# Designing a minibinder against a SAR86 beta-propeller protein

The site on this PQQ-like beta-propeller repeat protein, from a SAR86 cluster bacterium, mixes exposed backbone with hydrophobic side chains. A binder must cover the greasy surface while supplying hydrogen bonds to the polar groups it shields from water.

Target: MSQSNEVYLGKKNSVARFNLTTKEAIWSVGIDGYPYILSCYSDRLLVQGTNFWGKYFHIMLNANTGEQVWATPNYYSTNAINCYITPHYYQGNIFFMNSKGYICKLCGDSGELLFQTKYKKWYESAYLITITDENIYLISKKKTFKVCEMSGECTEVHELARLSKDKITAAYGNGVDQVALFSVIAATAASGDGAAAGGGGDGGGGGDGGS

Starting 73-residue binder: MSVYFKVSENVSFIISKQGDNVTLQRNVYEDDELIIASFHLTSEIYERFLQKMEEGKLKFSDSTLDLIEDLLQ

Predicted complex (target, then binder):
Amino acid sequence: MSQSNEVYLGKKNSVARFNLTTKEAIWSVGIDGYPYILSCYSDRLLVQGTNFWGKYFHIMLNANTGEQVWATPNYYSTNAINCYITPHYYQGNIFFMNSKGYICKLCGDSGELLFQTKYKKWYESAYLITITDENIYLISKKKTFKVCEMSGECTEVHELARLSKDKITAAYGNGVDQVALFSVIAATAASGDGAAAGGGGDGGGGGDGGS
Amino acid sequence: MSVYFKVSENVSFIISKQGDNVTLQRNVYEDDELIIASFHLTSEIYERFLQKMEEGKLKFSDSTLDLIEDLLQ
């Protein structure tokens, strides 16, 4: 897959792969909507977007040709997709959280919704998703759920229930730099503004308050 | 894992790492239109990004190319 001299571009009704050295498109394709996250994995490019009717969708493109592999337009009409957290691609499937507190799994080959499980209560702050040691976790400062990959059942993991700043750092990486960066993410996610789709920019890093 | 940060009212970034897959995405709002640019990076570049961010040496210019070139040193 390309790196330093190529970029994937998205704007209203368009996705392109562009060569920064030649200043030319390698490919450009039309889509029906507004992309807001582009995630490349292997020879696939996942497009996360919203259409003209305000409905959320995923489109899978071949990263080399731009040819559409599958699409799920209008699939999530009432559930915003989180615009600050990229979907997780794991063992051929795509995992993401929506604004109504569901964890969702799509088949990576077809875009079929395999499960959709409610895990979050309406009064709770936003959660983070991570995959560590072949387990899918949904993490907040107060609770952690383990997600069954096959069924979507969410089970609270009590030994991880009160993740502190230090535990969040250990879960996402080591080193002083990663600690500071992940602490900002955790505080922002706990406020609910940083994880919500269509949320305005961070209003000044309020820390752990604000749910 | 994804990290979101703003550099101005109209420009923000998302950097994410999932195993060895690293993506840096620049988001620009101009005249009510969102324009995004997404770069596939290596794990080494992600670690250097985090290092420069902590040291306060990360350049948040208008140019994503400048940022990536600085990280590639």
């Amino acid at each position: 897959m390309s790196q330093s001299n190529e970029v994937y571009l998205g704007k209203k009704n368009s996705v392109a792969r562009f060569n920064l050295t030649t200043k030319e498109a390698i490919w450009s394709v039309g889509i029906d909507g507004y992309p807001y996250i582009l995630s490349c994995y292997s020879d696939r490019l996942l497009v996360q977007g919203t259409n003209f009717w305000g409905k959320y969708f995923h489109i899978m493109l071949n990263a080399n040709t731009g040819e559409q592999v599958w699409a799920t337009p209008n699939y999530y009409s009432t559930n915003a997709i989180n615009c600050y957290i990229t979907p997780h691609y794991y063992q051929g499937n795509i995992f993401f959280m929506n604004s109504k507190g569901y964890i969702c799994k799509l088949c990576g080959d077809s875009g079929e919704l395999l499960f959709q499980t409610k895990y979050k209560k309406w009064y709770e702050s936003a959660y983070l998703i991570t995959i560590t040691d072949e387990n899918i976790y949904l993490i907040s400062k107060k609770k952690t759920f383990k997600v069954c990959e096959m069924s979507g059942e969410c089970t609270e993991v009590h030994e991880l229930a009160r993740l502190s700043k230090d535990k969040i750092t250990a879960a996402y990486g080591n080193g002083v730099d990663q600690v500071a960066l992940f602490s900002v993410i955790a505080a922002t996610a706990a406020s609910g503004d940083g994880a919500a789709a269509g949320g305005g920019g961070d209003g000044g890093g309020g820390g752990d308050g604000g749910s | 894992m994804s990290v979101y940060f703003k550099v101005s009212e109209n420009v923000s970034f998302i950097i994410s790492k999932q195993g060895d897959n690293v993506t840096l995405q620049r988001n620009v709002y101009e005249d009510d239109e969102l324009i995004i640019a997404s770069f596939h990076l290596t794990s080494e570049i992600y670690e250097r990004f985090l290092q420069k961010m902590e040291e306060g040496k990360l350049k948040f210019s208008d140019s994503t190319l400048d940022l990536i070139e600085d990280l590639l040193q």

All structures and outcomes here come from a structural model and remain unverified predictions. Each mutant is built on and compared with the baseline, the best design so far. Mutations are always in the binder and come in groups, so no single one can take the credit or blame.

## Ser38Tyr, Asp62Glu, Leu67Phe, Leu72Lys

Ser38, in the binder's fourth strand, pairs backbones with target Tyr8 and hydrogen-bonds to target Leu38. Loop residue Asp62 and second-helix residues Leu67 and Leu72 have no lasting target contacts.

Predicted binding is stronger, and this mutant becomes the baseline. In an adjusted pose, Tyr38 keeps the pairing, lies against target Tyr8, Leu38, Ser39 and Cys40, and hydrogen-bonds to the Cys40 backbone. Lys72 hydrogen-bonds to target Ser2, while Glu62 and Phe67 stay uninvolved. The ring probably helps by covering surface that serine cannot reach.

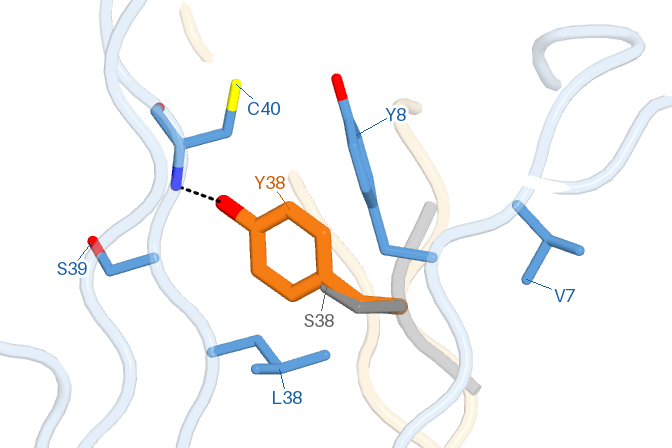
Ser38Tyr near target Tyr8, Leu38 and Cys40, with the old side chain gray, the new one orange and target residues blue. Here and below, any dashes link polar atoms that lie close in one sampled model; the description keeps to bonds found in a majority of the models.

## Val3Ala, Tyr46Glu, Leu50Trp, Lys59Ala

First-strand Val3 grazes target Gln178 and Leu181. Tyr46 and Leu50 in the first helix, and Lys59 in a loop, do not engage the target.

The result is stronger predicted binding, and these mutations are carried forward too. None of the new residues holds a contact, so the effect may be indirect. The binder resettles, bringing Ser16, Leu65 and Ile68 against target Thr86, Phe18 and Val7, respectively, while giving up some contacts elsewhere.

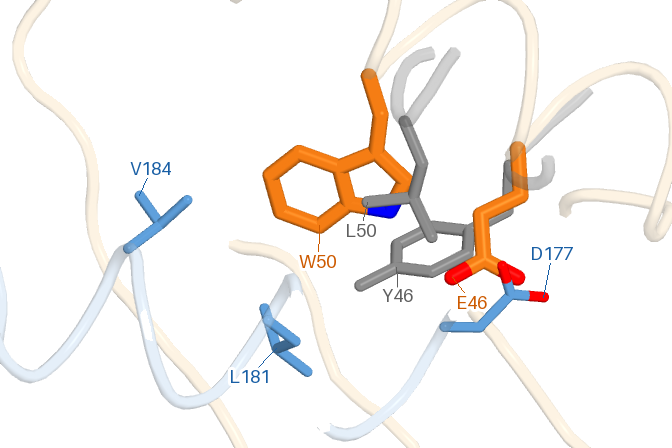
Leu50Trp and Tyr46Glu with target Asp177, Leu181 and Val184, the old binder overlaid on the new pose.

## Ser2Ala, Tyr4Phe, Ile36Val, Tyr38Ser

First-strand Ser2 hydrogen-bonds to the target Thr86 backbone, and Tyr4 rests on target Tyr84. Fourth-strand Ile36 pairs with target Gly10 and covers Pro35, Tyr36 and Leu38. Tyr38 lies along target Leu38 to Cys40.

Predicted binding is much weaker. Ala2 loses the hydrogen bond, Phe4 leaves target Tyr84, Val36 misses target Pro35, and Ser38 gives up the ring's contacts. The strand pairing survives, suggesting that it needs side-chain support.

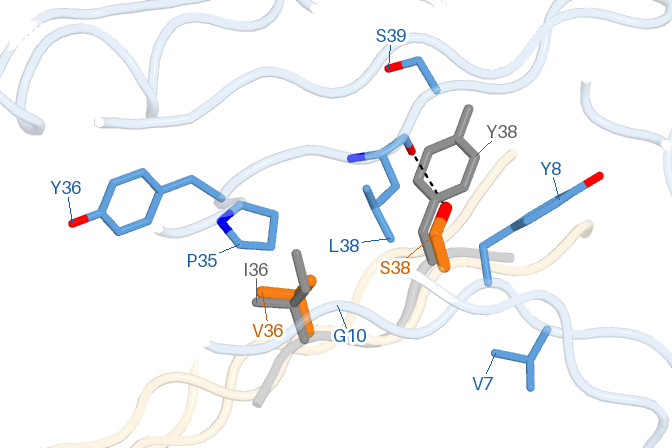
Ile36Val and Tyr38Ser beside target Tyr8, Gly10, Pro35 and Leu38.

## Tyr4Ile, Ile15Lys, Tyr29Leu, Glu33Val

Tyr4 contacts target Tyr84, and Glu33 brushes target Lys12. Strand residues Ile15 and Tyr29 have no target partner.

Binding is predicted to be weaker. None of the replacements engages the target, and binder Gln18 loses its bond to target Pro87. Losing the contact between the tyrosines may contribute.

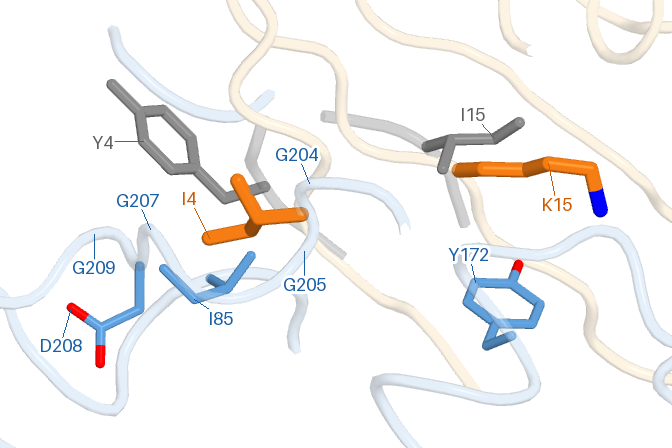
Tyr4Ile and Ile15Lys with target Ile85 and Tyr172.

## Met1Phe, Gln18Glu, Glu46Asp, Ile68Ser

Met1 nestles against target Thr130, Ile168 and Tyr172. Second-strand Gln18 hydrogen-bonds to the backbone of target Pro87 and Tyr89. Second-helix Ile68 covers target Val7 and Leu20, while Glu46 is unengaged.

This mutant has much weaker predicted binding. Phe1 moves to target Gln178, and the other replacements hold no contacts. Glutamate lacks glutamine's hydrogen-bond donor, and serine offers little hydrophobic surface, so both are plausible liabilities.

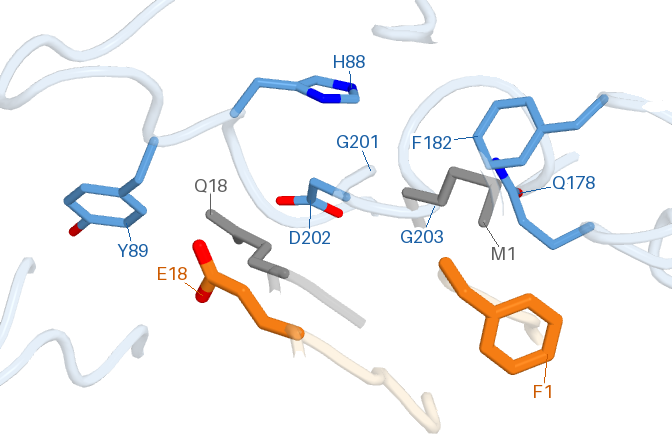
Met1Phe and Gln18Glu with target His88, Tyr89 and Gln178.

## Gln18His, Tyr38Ser, Trp50Ile, Thr64Asp

Gln18 and Tyr38 both hydrogen-bond to target backbone. Trp50 has no target partner, and second-helix Thr64 skims target Leu9.

Predicted binding is much weaker, and the model cannot place the binder reliably. New contacts cannot be read, but altering both hydrogen-bonding side chains is a likely cause.

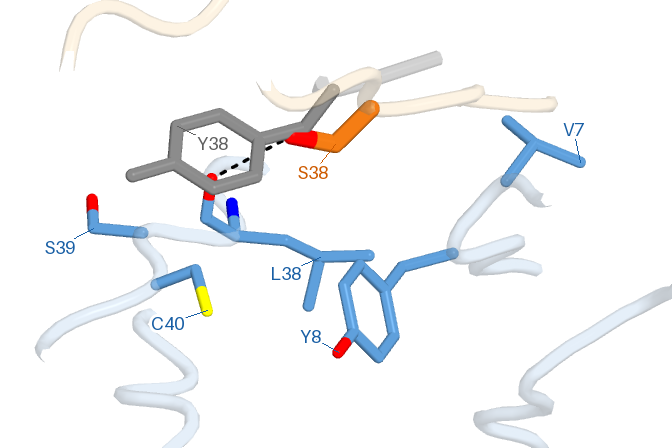
Tyr38Ser with target Tyr8, Leu38, Ser39 and Cys40.

## Ala3Val, Phe5Ile, Tyr38Ser, Ile45Glu

First-strand Phe5 touches target Leu181, and Tyr38 spans target Tyr8 and Leu38 to Cys40. Ala3 and first-helix Ile45 are unengaged.

Weaker binding is predicted. Val3 finds target Tyr172, but Ile5 leaves target Leu181 and Ser38 cannot reach target Ser39 or Cys40. The new contact apparently does not repay the loss of the rings.

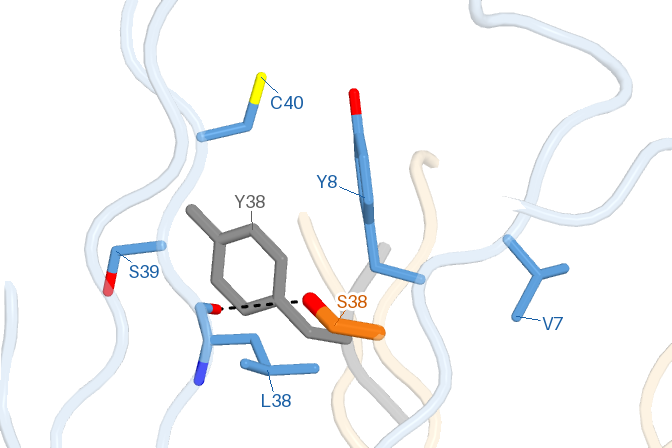
Tyr38Ser alongside target Val7, Tyr8, Leu38 and Cys40.

## Lys17Ile, Ile36Val, His40Asn, Lys72Leu

Second-strand Lys17 grazes target Gln178, Ile36 reaches target Pro35, and fourth-strand His40 meets target Ser2. Lys72 now hydrogen-bonds to target Ser4 and Asn5.

Predicted binding comes out weaker. Ile17 leans on target Gln178 and Asn40 on target Met1, while Val36 again misses target Pro35. Leu72 trades hydrogen bonds for contact with target Leu20, perhaps a poor exchange.

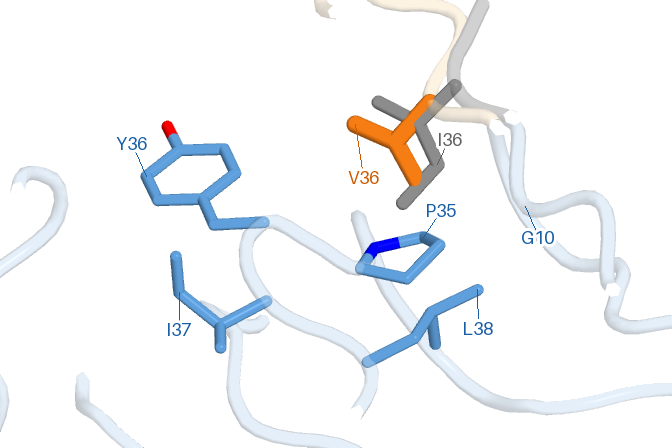
Ile36Val among target Gly10, Pro35, Tyr36 and Leu38.

## Ile14Tyr, Lys17Gln, Gln18Ser, Tyr38Ile

Second-strand Ile14 lightly touches target Ile37, Tyr84 and Thr86, and Lys17 skims target Gln178. Gln18 and Tyr38 bond to target backbone.

Binding is predicted to be much weaker, with no trustworthy placement. Serine is probably too short to replace Gln18, and isoleucine has neither the ring nor the hydroxyl of Tyr38.

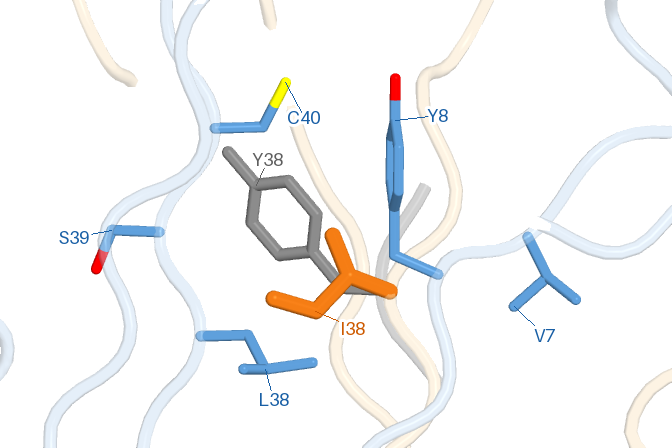
Tyr38Ile with target Tyr8, Leu38 and Cys40.

## Ile14Val, Ile15Val, Ile36Thr, Glu69Pro

Ile14 makes only glancing contacts and Ile15 none. Ile36 covers target Pro35, Tyr36 and Leu38, and second-helix Glu69 forms a salt bridge with target Lys23.

The model gives much weaker binding and an uncertain pose. Threonine brings polarity to a hydrophobic patch, while proline removes the charge and may distort the helix. Either could matter.

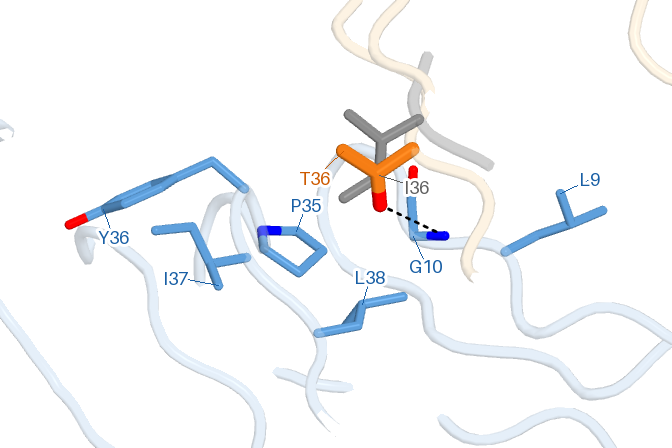
Ile36Thr near target Gly10, Pro35, Tyr36 and Leu38.

## Met1Trp, Ala3Leu, Tyr38Thr, Glu69Ala

Met1 sits against target Thr130, Ile168 and Tyr172, and Ala3 is unengaged. Tyr38 reaches target Cys40, and Glu69 pairs with target Lys23.

Predicted binding is much weaker here. Trp1 and Leu3 meet target Phe182, but the methionine's contacts, the Cys40 bond and the salt bridge disappear. Like phenylalanine, tryptophan may be too rigid for the methionine's niche.

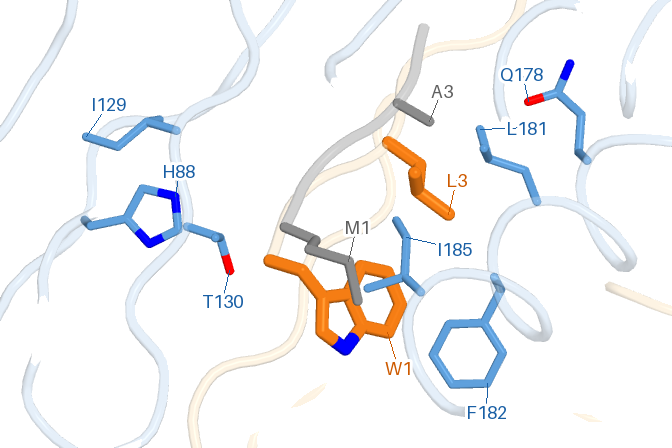
Met1Trp and Ala3Leu with target His88, Thr130 and Phe182.

## Ser16Ala, Tyr29His, Ala37Pro, Leu65His

Second-strand Ser16 touches target Thr86, and Tyr29 is unengaged. Ala37 skims target Val7 to Leu9, while second-helix Leu65 rests on target Phe18.

Much weaker binding is predicted, in a different pose. Ala16 meets target Ile37, Pro37 grazes target Leu128, and His65 has no partner. Proline lacks a backbone NH and likely disrupts the pairing strand.

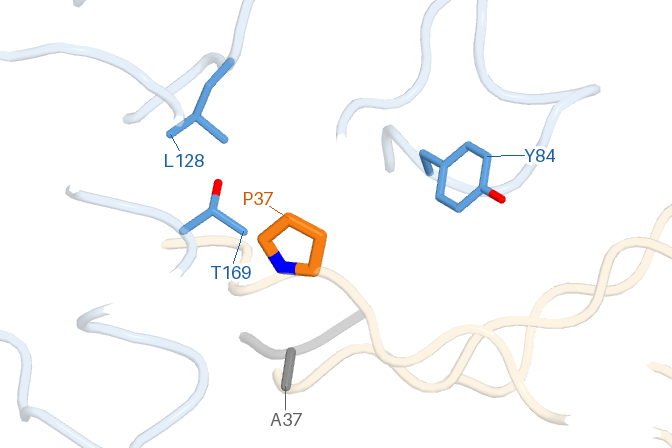
Ala37Pro with target Tyr84, Leu128 and Thr169, the old binder overlaid on the new pose.

## Tyr4Arg, Lys6Tyr, Glu46Asp, Leu65Ala

Tyr4 and Leu65 lie against target Tyr84 and Phe18, respectively. First-strand Lys6 is unengaged, as is Glu46.

Predicted binding becomes much weaker. Arg4 only brushes target Ile37, Ala65 loses target Phe18, and binder Met1, Gln18 and Ile68 each lose a contact. Removing hydrophobic support in separate places may loosen the whole interface.

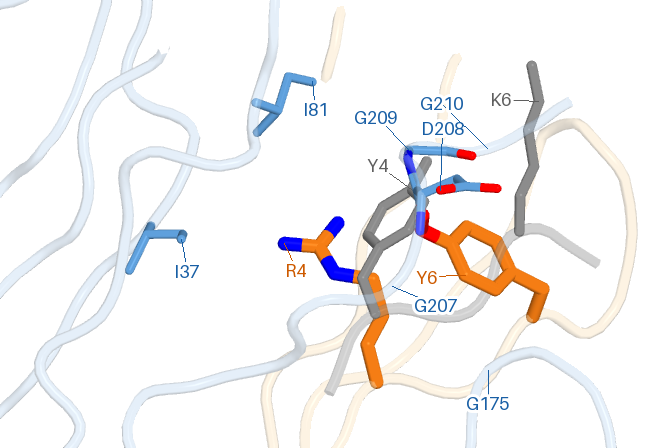
Tyr4Arg and Lys6Tyr with target Ile37, Ile81 and Gly175.

## Ile14Val, Glu46Lys, Leu65Phe, Lys72Met

Ile14 sits lightly on target Ile37, Tyr84 and Thr86, and Glu46 is unengaged. Leu65 touches target Phe18, and Lys72 bonds to target Ser4 and Asn5.

The prediction is weaker binding. Yet Lys46 gains a salt bridge to target Asp177, Phe65 spreads over target Leu9, Phe18 and Leu20, and Met72 meets target Leu20. Losing the Lys72 hydrogen bonds, and binder Gln18's bond to target Pro87, may outweigh those gains.

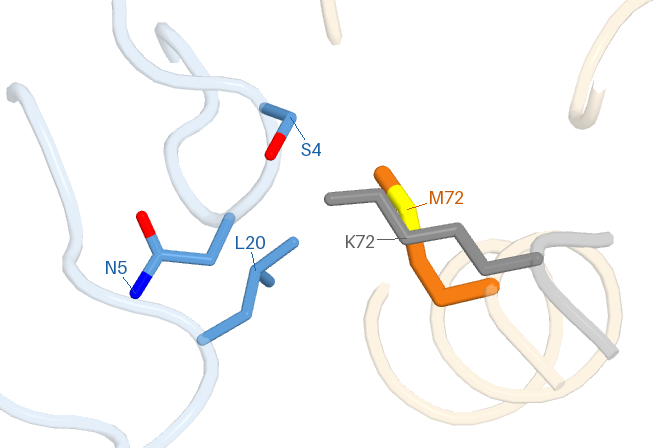
Lys72Met near target Ser4, Asn5 and Leu20.

## Lys17Glu, Tyr38Gly, Phe39Ile, Leu65Met

Lys17 grazes target Gln178, and Tyr38 pairs with target Tyr8. Phe39 and Leu65 cover target Val7 and Phe18, respectively.

Predicted binding is much weaker, and the binder sits differently. Glu17 skims target Tyr36, Gly38 drifts to target Tyr172, Ile39 is unengaged, and Met65 meets target Gly175. Glycine removes the ring and favors strands poorly, which plausibly undoes the pairing.

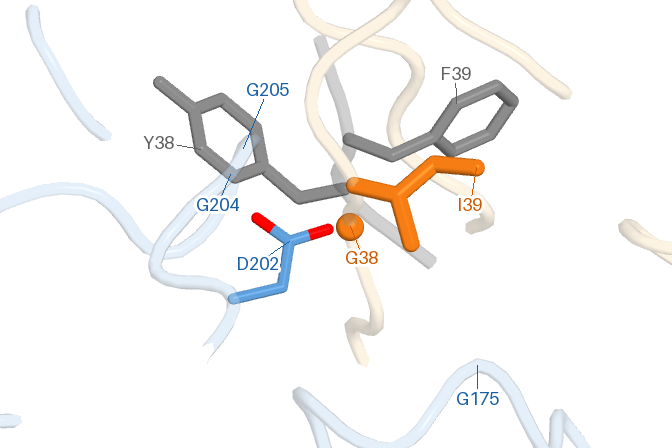
Tyr38Gly and Phe39Ile with target Gly175 and Asp202, the old binder overlaid on the new pose.

## What the predictions favor

The best design is the second mutant, with a confidently modelled interface and much stronger predicted binding than the start.

Final binder: MSAYFKVSENVSFIISKQGDNVTLQRNVYEDDELIIAYFHLTSEIEERFWQKMEEGKLAFSESTLDFIEDLKQ

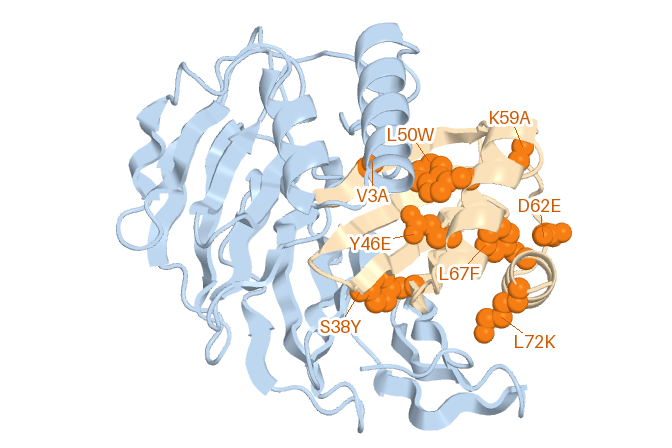
The final complex, with the target pale blue, the binder pale orange and side chains that differ from the start as orange spheres.

The predictions favor a binder strand paired with target Tyr8 and Gly10. It carries isoleucine at 36 to reach target Pro35, and tyrosine at 38 to cover target Leu38 to Cys40 and bond to the backbone there. Glutamine at binder positions 18 and 25 satisfies further target backbone, at Pro87 and Tyr89 and at Tyr36 and Leu38, respectively.

Around this core, the model prefers a flexible Met1 against target Thr130, Ile168 and Tyr172, and Tyr4 against target Tyr84. The binder's second helix suits hydrophobic residues at 65 and 68, facing target Phe18, Val7 and Leu20. Polar partners complete it: Glu69 for target Lys23, and Lys72 for target Ser4 and Asn5.

Although no mutation is tested alone, the predictions argue against replacing binder Tyr38 or Gln18, shrinking Ile36, putting a bulky ring at position 1, or placing proline or glycine in the pairing strand. They also disfavor trading established hydrogen bonds for extra hydrophobic contact.